# Editing a nanobody against Staphylococcus aureus SAHV_0999

A tyrosine on a helix of the Staphylococcus aureus UPF0738 protein SAHV_0999 met three parts of the starting nanobody at once: its framework, CDR1 and CDR3. All structures here were modelled, and every effect on binding is a prediction, not a measurement.

Target: MRLYINEIKIKDDILYCYTEDSIKGLSEVGQMLVDSDNYAFAYTLDDGKAYAYLIFVQETWTMLHENTTKKIIINDELELTEFHQELTYILDNIKGNNNYGKEFVATVEETFDIE

Starting nanobody: QVQLVESGGGLVQAGGSLRLSCAASGRTIIFFVMGWYRQAPGKQRELVAAITLDGRTGYGDFVKGRFTISRGNAKNTVYLQMNSLSVEDTAVYYCAASRELVLEGEDLWSVPYEYWGQGTQVTVSS

Predicted starting complex, target first:
Amino acid sequence: MRLYINEIKIKDDILYCYTEDSIKGLSEVGQMLVDSDNYAFAYTLDDGKAYAYLIFVQETWTMLHENTTKKIIINDELELTEFHQELTYILDNIKGNNNYGKEFVATVEETFDIE
Amino acid sequence: QVQLVESGGGLVQAGGSLRLSCAASGRTIIFFVMGWYRQAPGKQRELVAAITLDGRTGYGDFVKGRFTISRGNAKNTVYLQMNSLSVEDTAVYYCAASRELVLEGEDLWSVPYEYWGQGTQVTVSS
Repeated sequence: MRLYINEIKIKDDILYCYTEDSIKGLSEVGQMLVDSDNYAFAYTLDDGKAYAYLIFVQETWTMLHENTTKKIIINDELELTEFHQELTYILDNIKGNNNYGKEFVATVEETFDIE
Repeated sequence: QVQLVESGGGLVQAGGSLRLSCAASGRTIIFFVMGWYRQAPGKQRELVAAITLDGRTGYGDFVKGRFTISRGNAKNTVYLQMNSLSVEDTAVYYCAASRELVLEGEDLWSVPYEYWGQGTQVTVSS
């Protein structure tokens, strides 16, 4: 199940991220995945039976890049405690790795200021 | 942050079988797409088999039903069962892992593998 982040607000030291879908009964698993075909990153959640994926589409990336020290809270109720560490891992994996596709890699490198 | 170590390679007669193992450490492989590649001397590395996080599998055309990829998530290990081996299967076999999200109906052949093992030699004698 894919849960799209469609709004981000900054308040104090927190990024408040919102999806239109309910996240009731979901807890974080915390591993981030790449959806290179759709220019998105996915943060894994679990409801005890199946996995769900919080989708951070390309349009959210600038806000994420500019706020790397802020807590991430989804729908005012769930903190993503592994988010920034996992984002760092996937950005390191994408850097210079044209197996992800040259256009995708260039877009990520430009958006996140990766040399 | 994931290390992959292959084992189970060796010398085998044509028609024989081998089971390769790829033990992962540092991070669980449950959310990774896992693959086996091989490289014969002077040739390009080629995909042998891949398995998604939800267990969907794909095989290179040269496999012809002889090989089976599987995952033991509880043991953090991926396997390649190789049957009916021929001299053309002689190569170094590499385990690989990717964080690419590959769901039902998506392509297994263009997965961008980030982590690689050091390889295990398989030698098939006639």

Numbering runs sequentially along each chain, not by an antibody scheme. That tyrosine, target Tyr89, lay near Glu86, which formed salt bridges with binder Arg27 and Arg99. Binder Phe31 and Leu101 rested on the target's strands, while the CDR3 backbone hydrogen-bonded to target Val34. Each trial edited the best design so far, the incumbent.

## Trial 1: V33A

Binder Val33, in CDR1, had no steady contact with the target. One would expect the V33A variant to bind more tightly than the starting design, and it became the incumbent. Ala33 made no steady contact either, so any benefit was probably indirect, perhaps through loop shape.

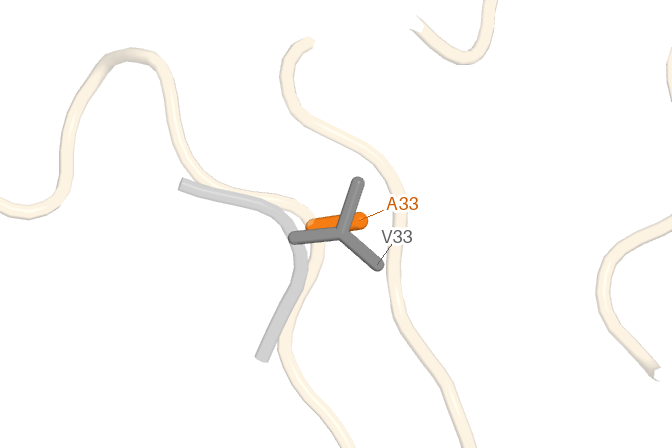
V33A, with the old side chain gray and the new orange; target residues, blue in other close-ups, are too distant to appear. Dashes in these pictures mark polar contacts in a single prediction; only those that persist from model to model count as bonds in the text.

## Trial 2: E114L

Binder Glu114, in CDR3, lay against target Tyr100. Of the incumbent and the E114L variant, the better predicted binder was the incumbent. Leucine touched target Asn93, Asn97 and Tyr100, but CDR1 lost contacts with target Leu33, Thr44 and Tyr51. A hydrocarbon may be a poor partner for two polar amides.

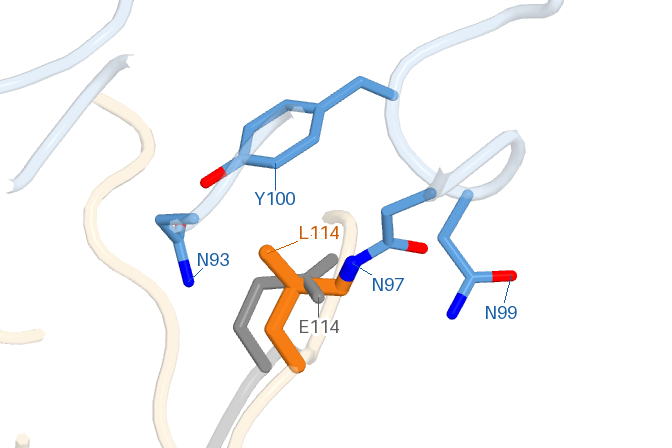
E114L beside target Asn93, Asn97, Asn99 and Tyr100.

## Trial 3: E114W

The same glutamate beside target Tyr100 was changed to tryptophan. Predicted affinity marked a decline from the incumbent, and Glu114 stayed. The indole met target Asn93 and Asn97 instead of Tyr100, and binder Tyr115 lost its hydrogen bond to Asn93. Bulk apparently could not replace a carboxylate here.

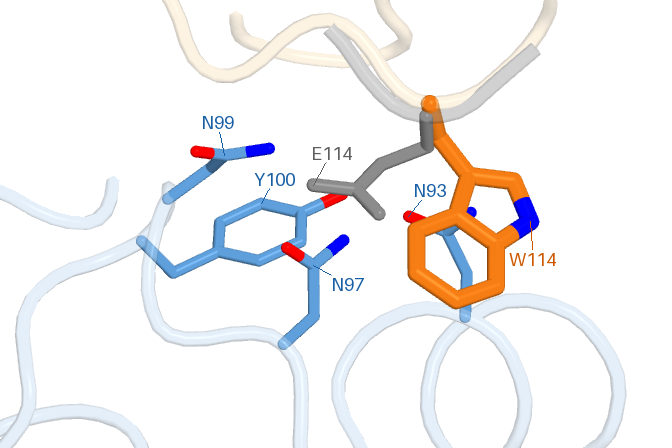
E114W beside target Asn93, Asn97, Asn99 and Tyr100.

## Trial 4: E100M

Binder Glu100, in CDR3, hydrogen-bonded to the side chain and backbone of target Ser36, despite the nearby like charges of Asp35 and Asp37. When E100M was tried, modelled binding dropped, and the edit was discarded. Methionine lay against target Tyr100 instead, and binder Leu101 left target Tyr53. Losing the hold on Ser36 probably outweighed any relief from repulsion.

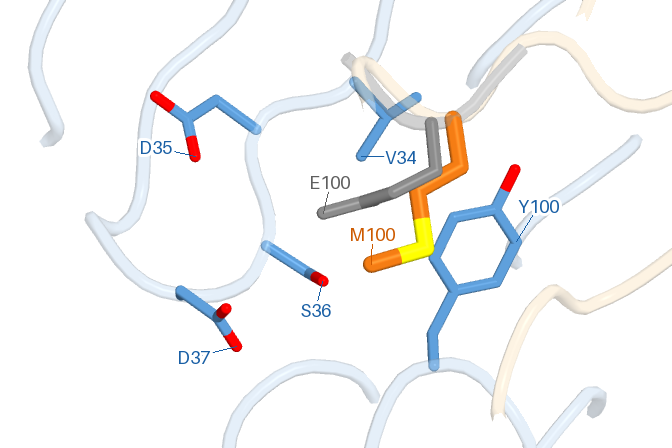
E100M with target Val34, Asp35, Ser36, Asp37 and Tyr100.

## Trial 5: R99N and E106D

Two CDR3 residues changed together. Binder Arg99 had paired with target Glu86, touched Ile90 and hydrogen-bonded to the backbones of Met32 and Val34; binder Glu106 sat near target Asp35. Predicted affinity after R99N and E106D stood slightly above the incumbent's, and both were carried forward.

Binder Asn99 retained only the Val34 and Ile90 contacts, while Asp106 grazed target Arg2 and was clear of Asp35. Reduced repulsion may have helped, but this trial could not credit either edit alone.

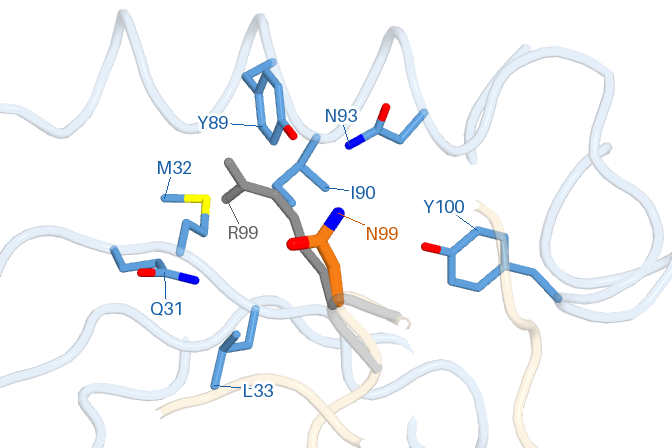
R99N amid target Met32, Leu33, Tyr89 and Ile90.

## Trial 6: F31S and E100M

Binder Phe31, in CDR1, covered target Val29, Gln31, Leu33, Thr44 and Tyr51, and binder Glu100 held target Ser36. Together, F31S and E100M greatly weakened predicted affinity, and neither was kept. The nanobody could not be placed reliably, so no new contacts could be read. Since E100M alone had cost less in an earlier incumbent, removing the aromatic ring probably added to the damage.

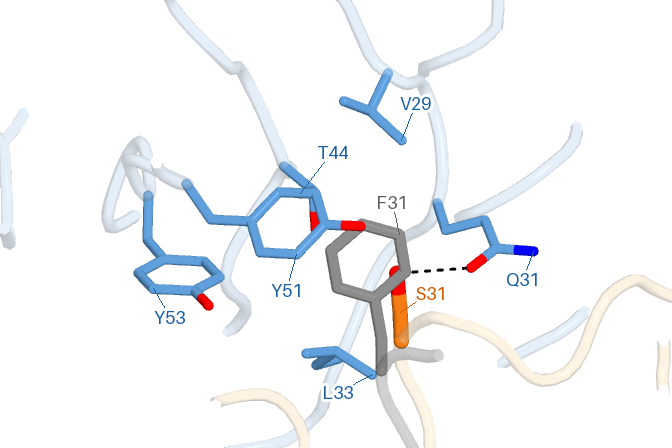
F31S with target Val29, Gln31, Leu33, Thr44 and Tyr51.

## Trial 7: N99V

Binder Asn99 touched target Ile90 and shared a backbone hydrogen bond with Val34. One would expect the N99V variant to bind more weakly than the incumbent, so it was set aside. Valine preserved the backbone bond but lost Ile90. Its branched, nonpolar side chain may fit less well than asparagine or arginine.

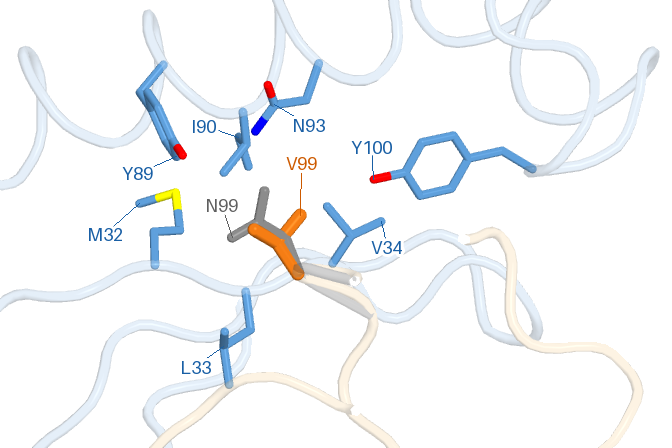
N99V among target Val34, Tyr89, Ile90 and Asn93.

## Trial 8: N99R

N99R returned binder Asn99, the partner of target Val34 and Ile90, to arginine while retaining Asp106. Of the variant and the incumbent, neither was clearly the better predicted binder, and asparagine stayed. Arginine regained target Glu86 and Met32, but binder Arg27 and Phe31 lost contact with target Tyr89 and Leu33, respectively. These changes may have cancelled out; the salt bridge from this position appeared dispensable.

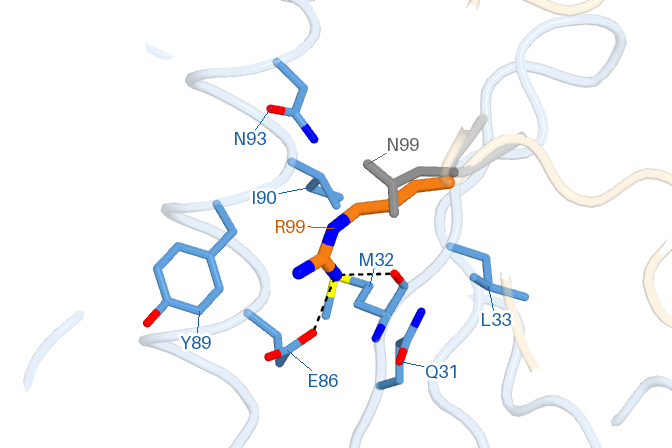
N99R with target Met32, Glu86, Tyr89 and Ile90.

## Trial 9: R27T

Binder Arg27, in CDR1, formed a salt bridge with target Glu86 and leaned on Tyr89. For R27T, the computed affinity showed a steep decline from the incumbent, and arginine was retained. No trustworthy arrangement of the complex emerged. Short, neutral threonine presumably could replace neither interaction, and with Arg99 gone, Glu86 would have lost its remaining salt bridge to the binder.

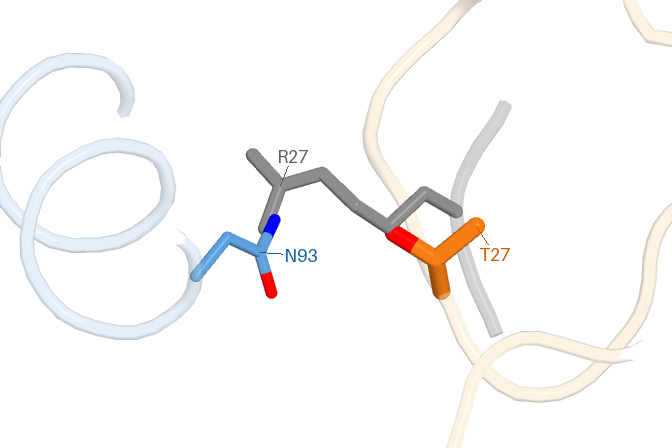
R27T near target Asn93, with the old binder superimposed on the new pose.

## Trial 10: L103G

Binder Leu103, in CDR3, only brushed target Arg2 and Tyr53. When L103G was tried, modelled binding held steady, and the incumbent remained. Glycine made no lasting contact, suggesting that the leucine had contributed little.

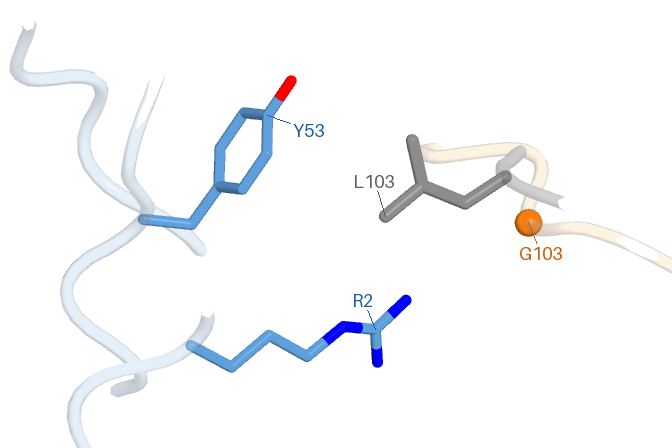
L103G near target Arg2 and Tyr53.

## Trial 11: P112Y

Binder Pro112, in CDR3, rested on target Asn99 and Tyr100. Predicted affinity after P112Y stood below the incumbent's, so proline stayed. Tyrosine kept both contacts and added a hydrogen bond to target Asn97, but binder Phe31 lost target Leu33 and binder Asn99 lost target Ile90. Proline's compact, rigid ring may help seat the loops.

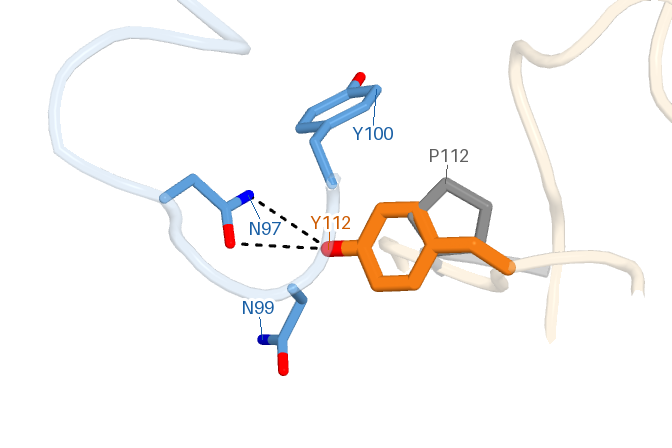
P112Y against target Asn97, Asn99 and Tyr100.

## Trial 12: F31H and E100T

Binder Phe31, on the patch around target Leu33, became histidine, while binder Glu100, bonded to target Ser36, became threonine. The pair left predicted affinity essentially unchanged and was not adopted. Histidine still touched target Gln31, Leu33 and Tyr51, and threonine skimmed Val34 and Ser36. Binder Gln1 gained hydrogen bonds to target Asp92, while binder Pro112 lost its contacts. A flat ring may preserve much of phenylalanine's role, although compensation between the edits remained possible.

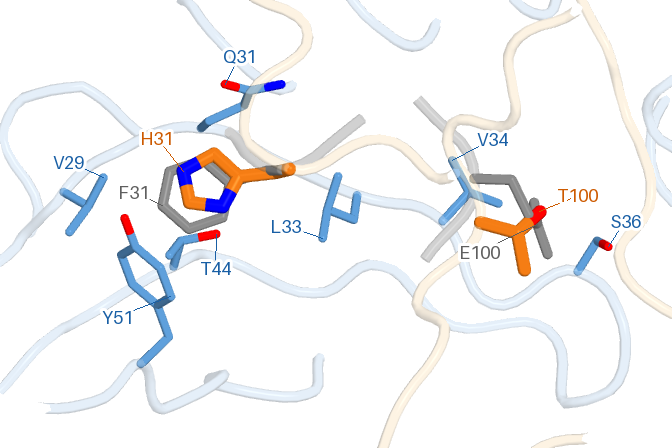
F31H and E100T with target Gln31, Leu33, Val34, Ser36 and Tyr51.

## Trial 13: E114D

In this incumbent, binder Glu114 both touched and hydrogen-bonded to target Tyr100. One would expect the E114D variant to bind more tightly, and it took over as incumbent. Aspartate kept those interactions, touched target Asn93 and hydrogen-bonded to Asn97. Unlike leucine and tryptophan, it preserved the carboxylate, which its shorter side chain probably placed better among these polar groups.

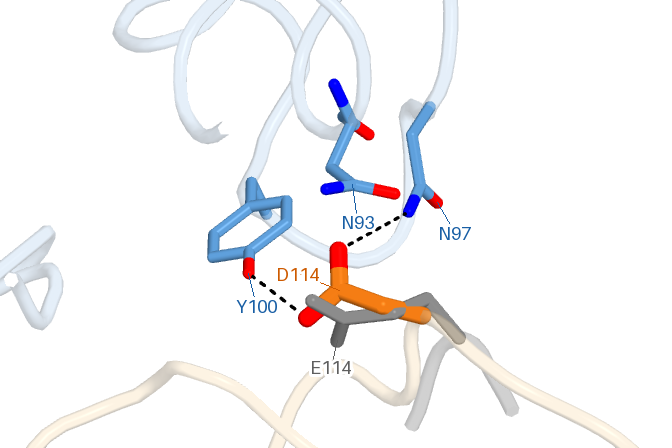
E114D beside target Asn93, Asn97 and Tyr100.

## Trial 14: Y115H

Binder Tyr115, in CDR3, lay against target Tyr89 and Asn93 and hydrogen-bonded to both. Of the incumbent and the Y115H variant, the better predicted binder was the variant, which was kept. Histidine gave up Asn93 but held Tyr89, which gained contacts with binder Val2 and Asn99, including a hydrogen bond to the latter. The smaller ring may have let these neighbours close around the tyrosine.

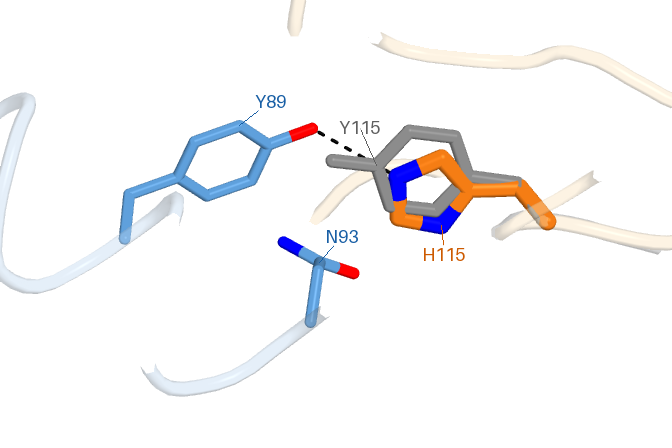
Y115H beside target Tyr89 and Asn93.

## V33A, R99N, E106D, E114D and Y115H combined

The best design overall carried these five edits. It was predicted to bind far better than the start, with a confidently modelled interface.

Final nanobody: QVQLVESGGGLVQAGGSLRLSCAASGRTIIFFAMGWYRQAPGKQRELVAAITLDGRTGYGDFVKGRFTISRGNAKNTVYLQMNSLSVEDTAVYYCAASNELVLEGDDLWSVPYDHWGQGTQVTVSS

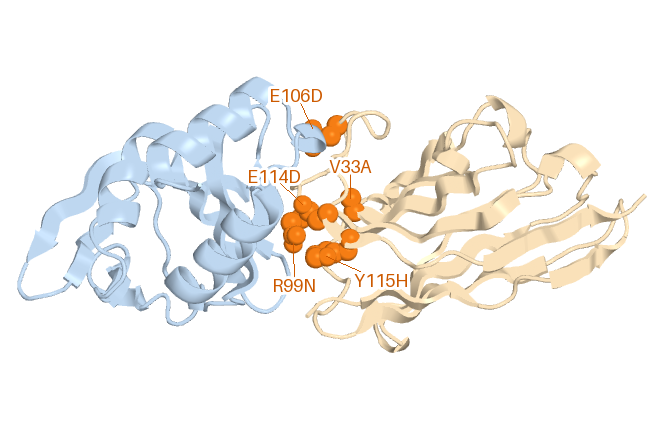
The final complex, with the target pale blue, the binder pale orange and side chains differing from the start as orange spheres.

The predictions favored a binder that surrounded target Tyr89, with arginine at binder position 27 reaching target Glu86 and histidine rather than tyrosine at binder position 115. Along the target's strands, they favored a flat ring at binder position 31 and backbone bonds to target Val34 from binder positions 99 and 101. Asparagine or arginine suited 99; Leu101 was never varied. Elsewhere in the binder, they favored a polar residue at 100 facing target Ser36, proline at 112, and aspartate at 114 bonding to target Asn97 and Tyr100. Alanine at binder position 33 helped without direct contact, and 103 mattered little.

The predictions disfavored shortening binder Arg27 to threonine, large hydrophobic residues at 100 or 114, valine at 99, tyrosine at 112 and, probably, loss of the ring at 31.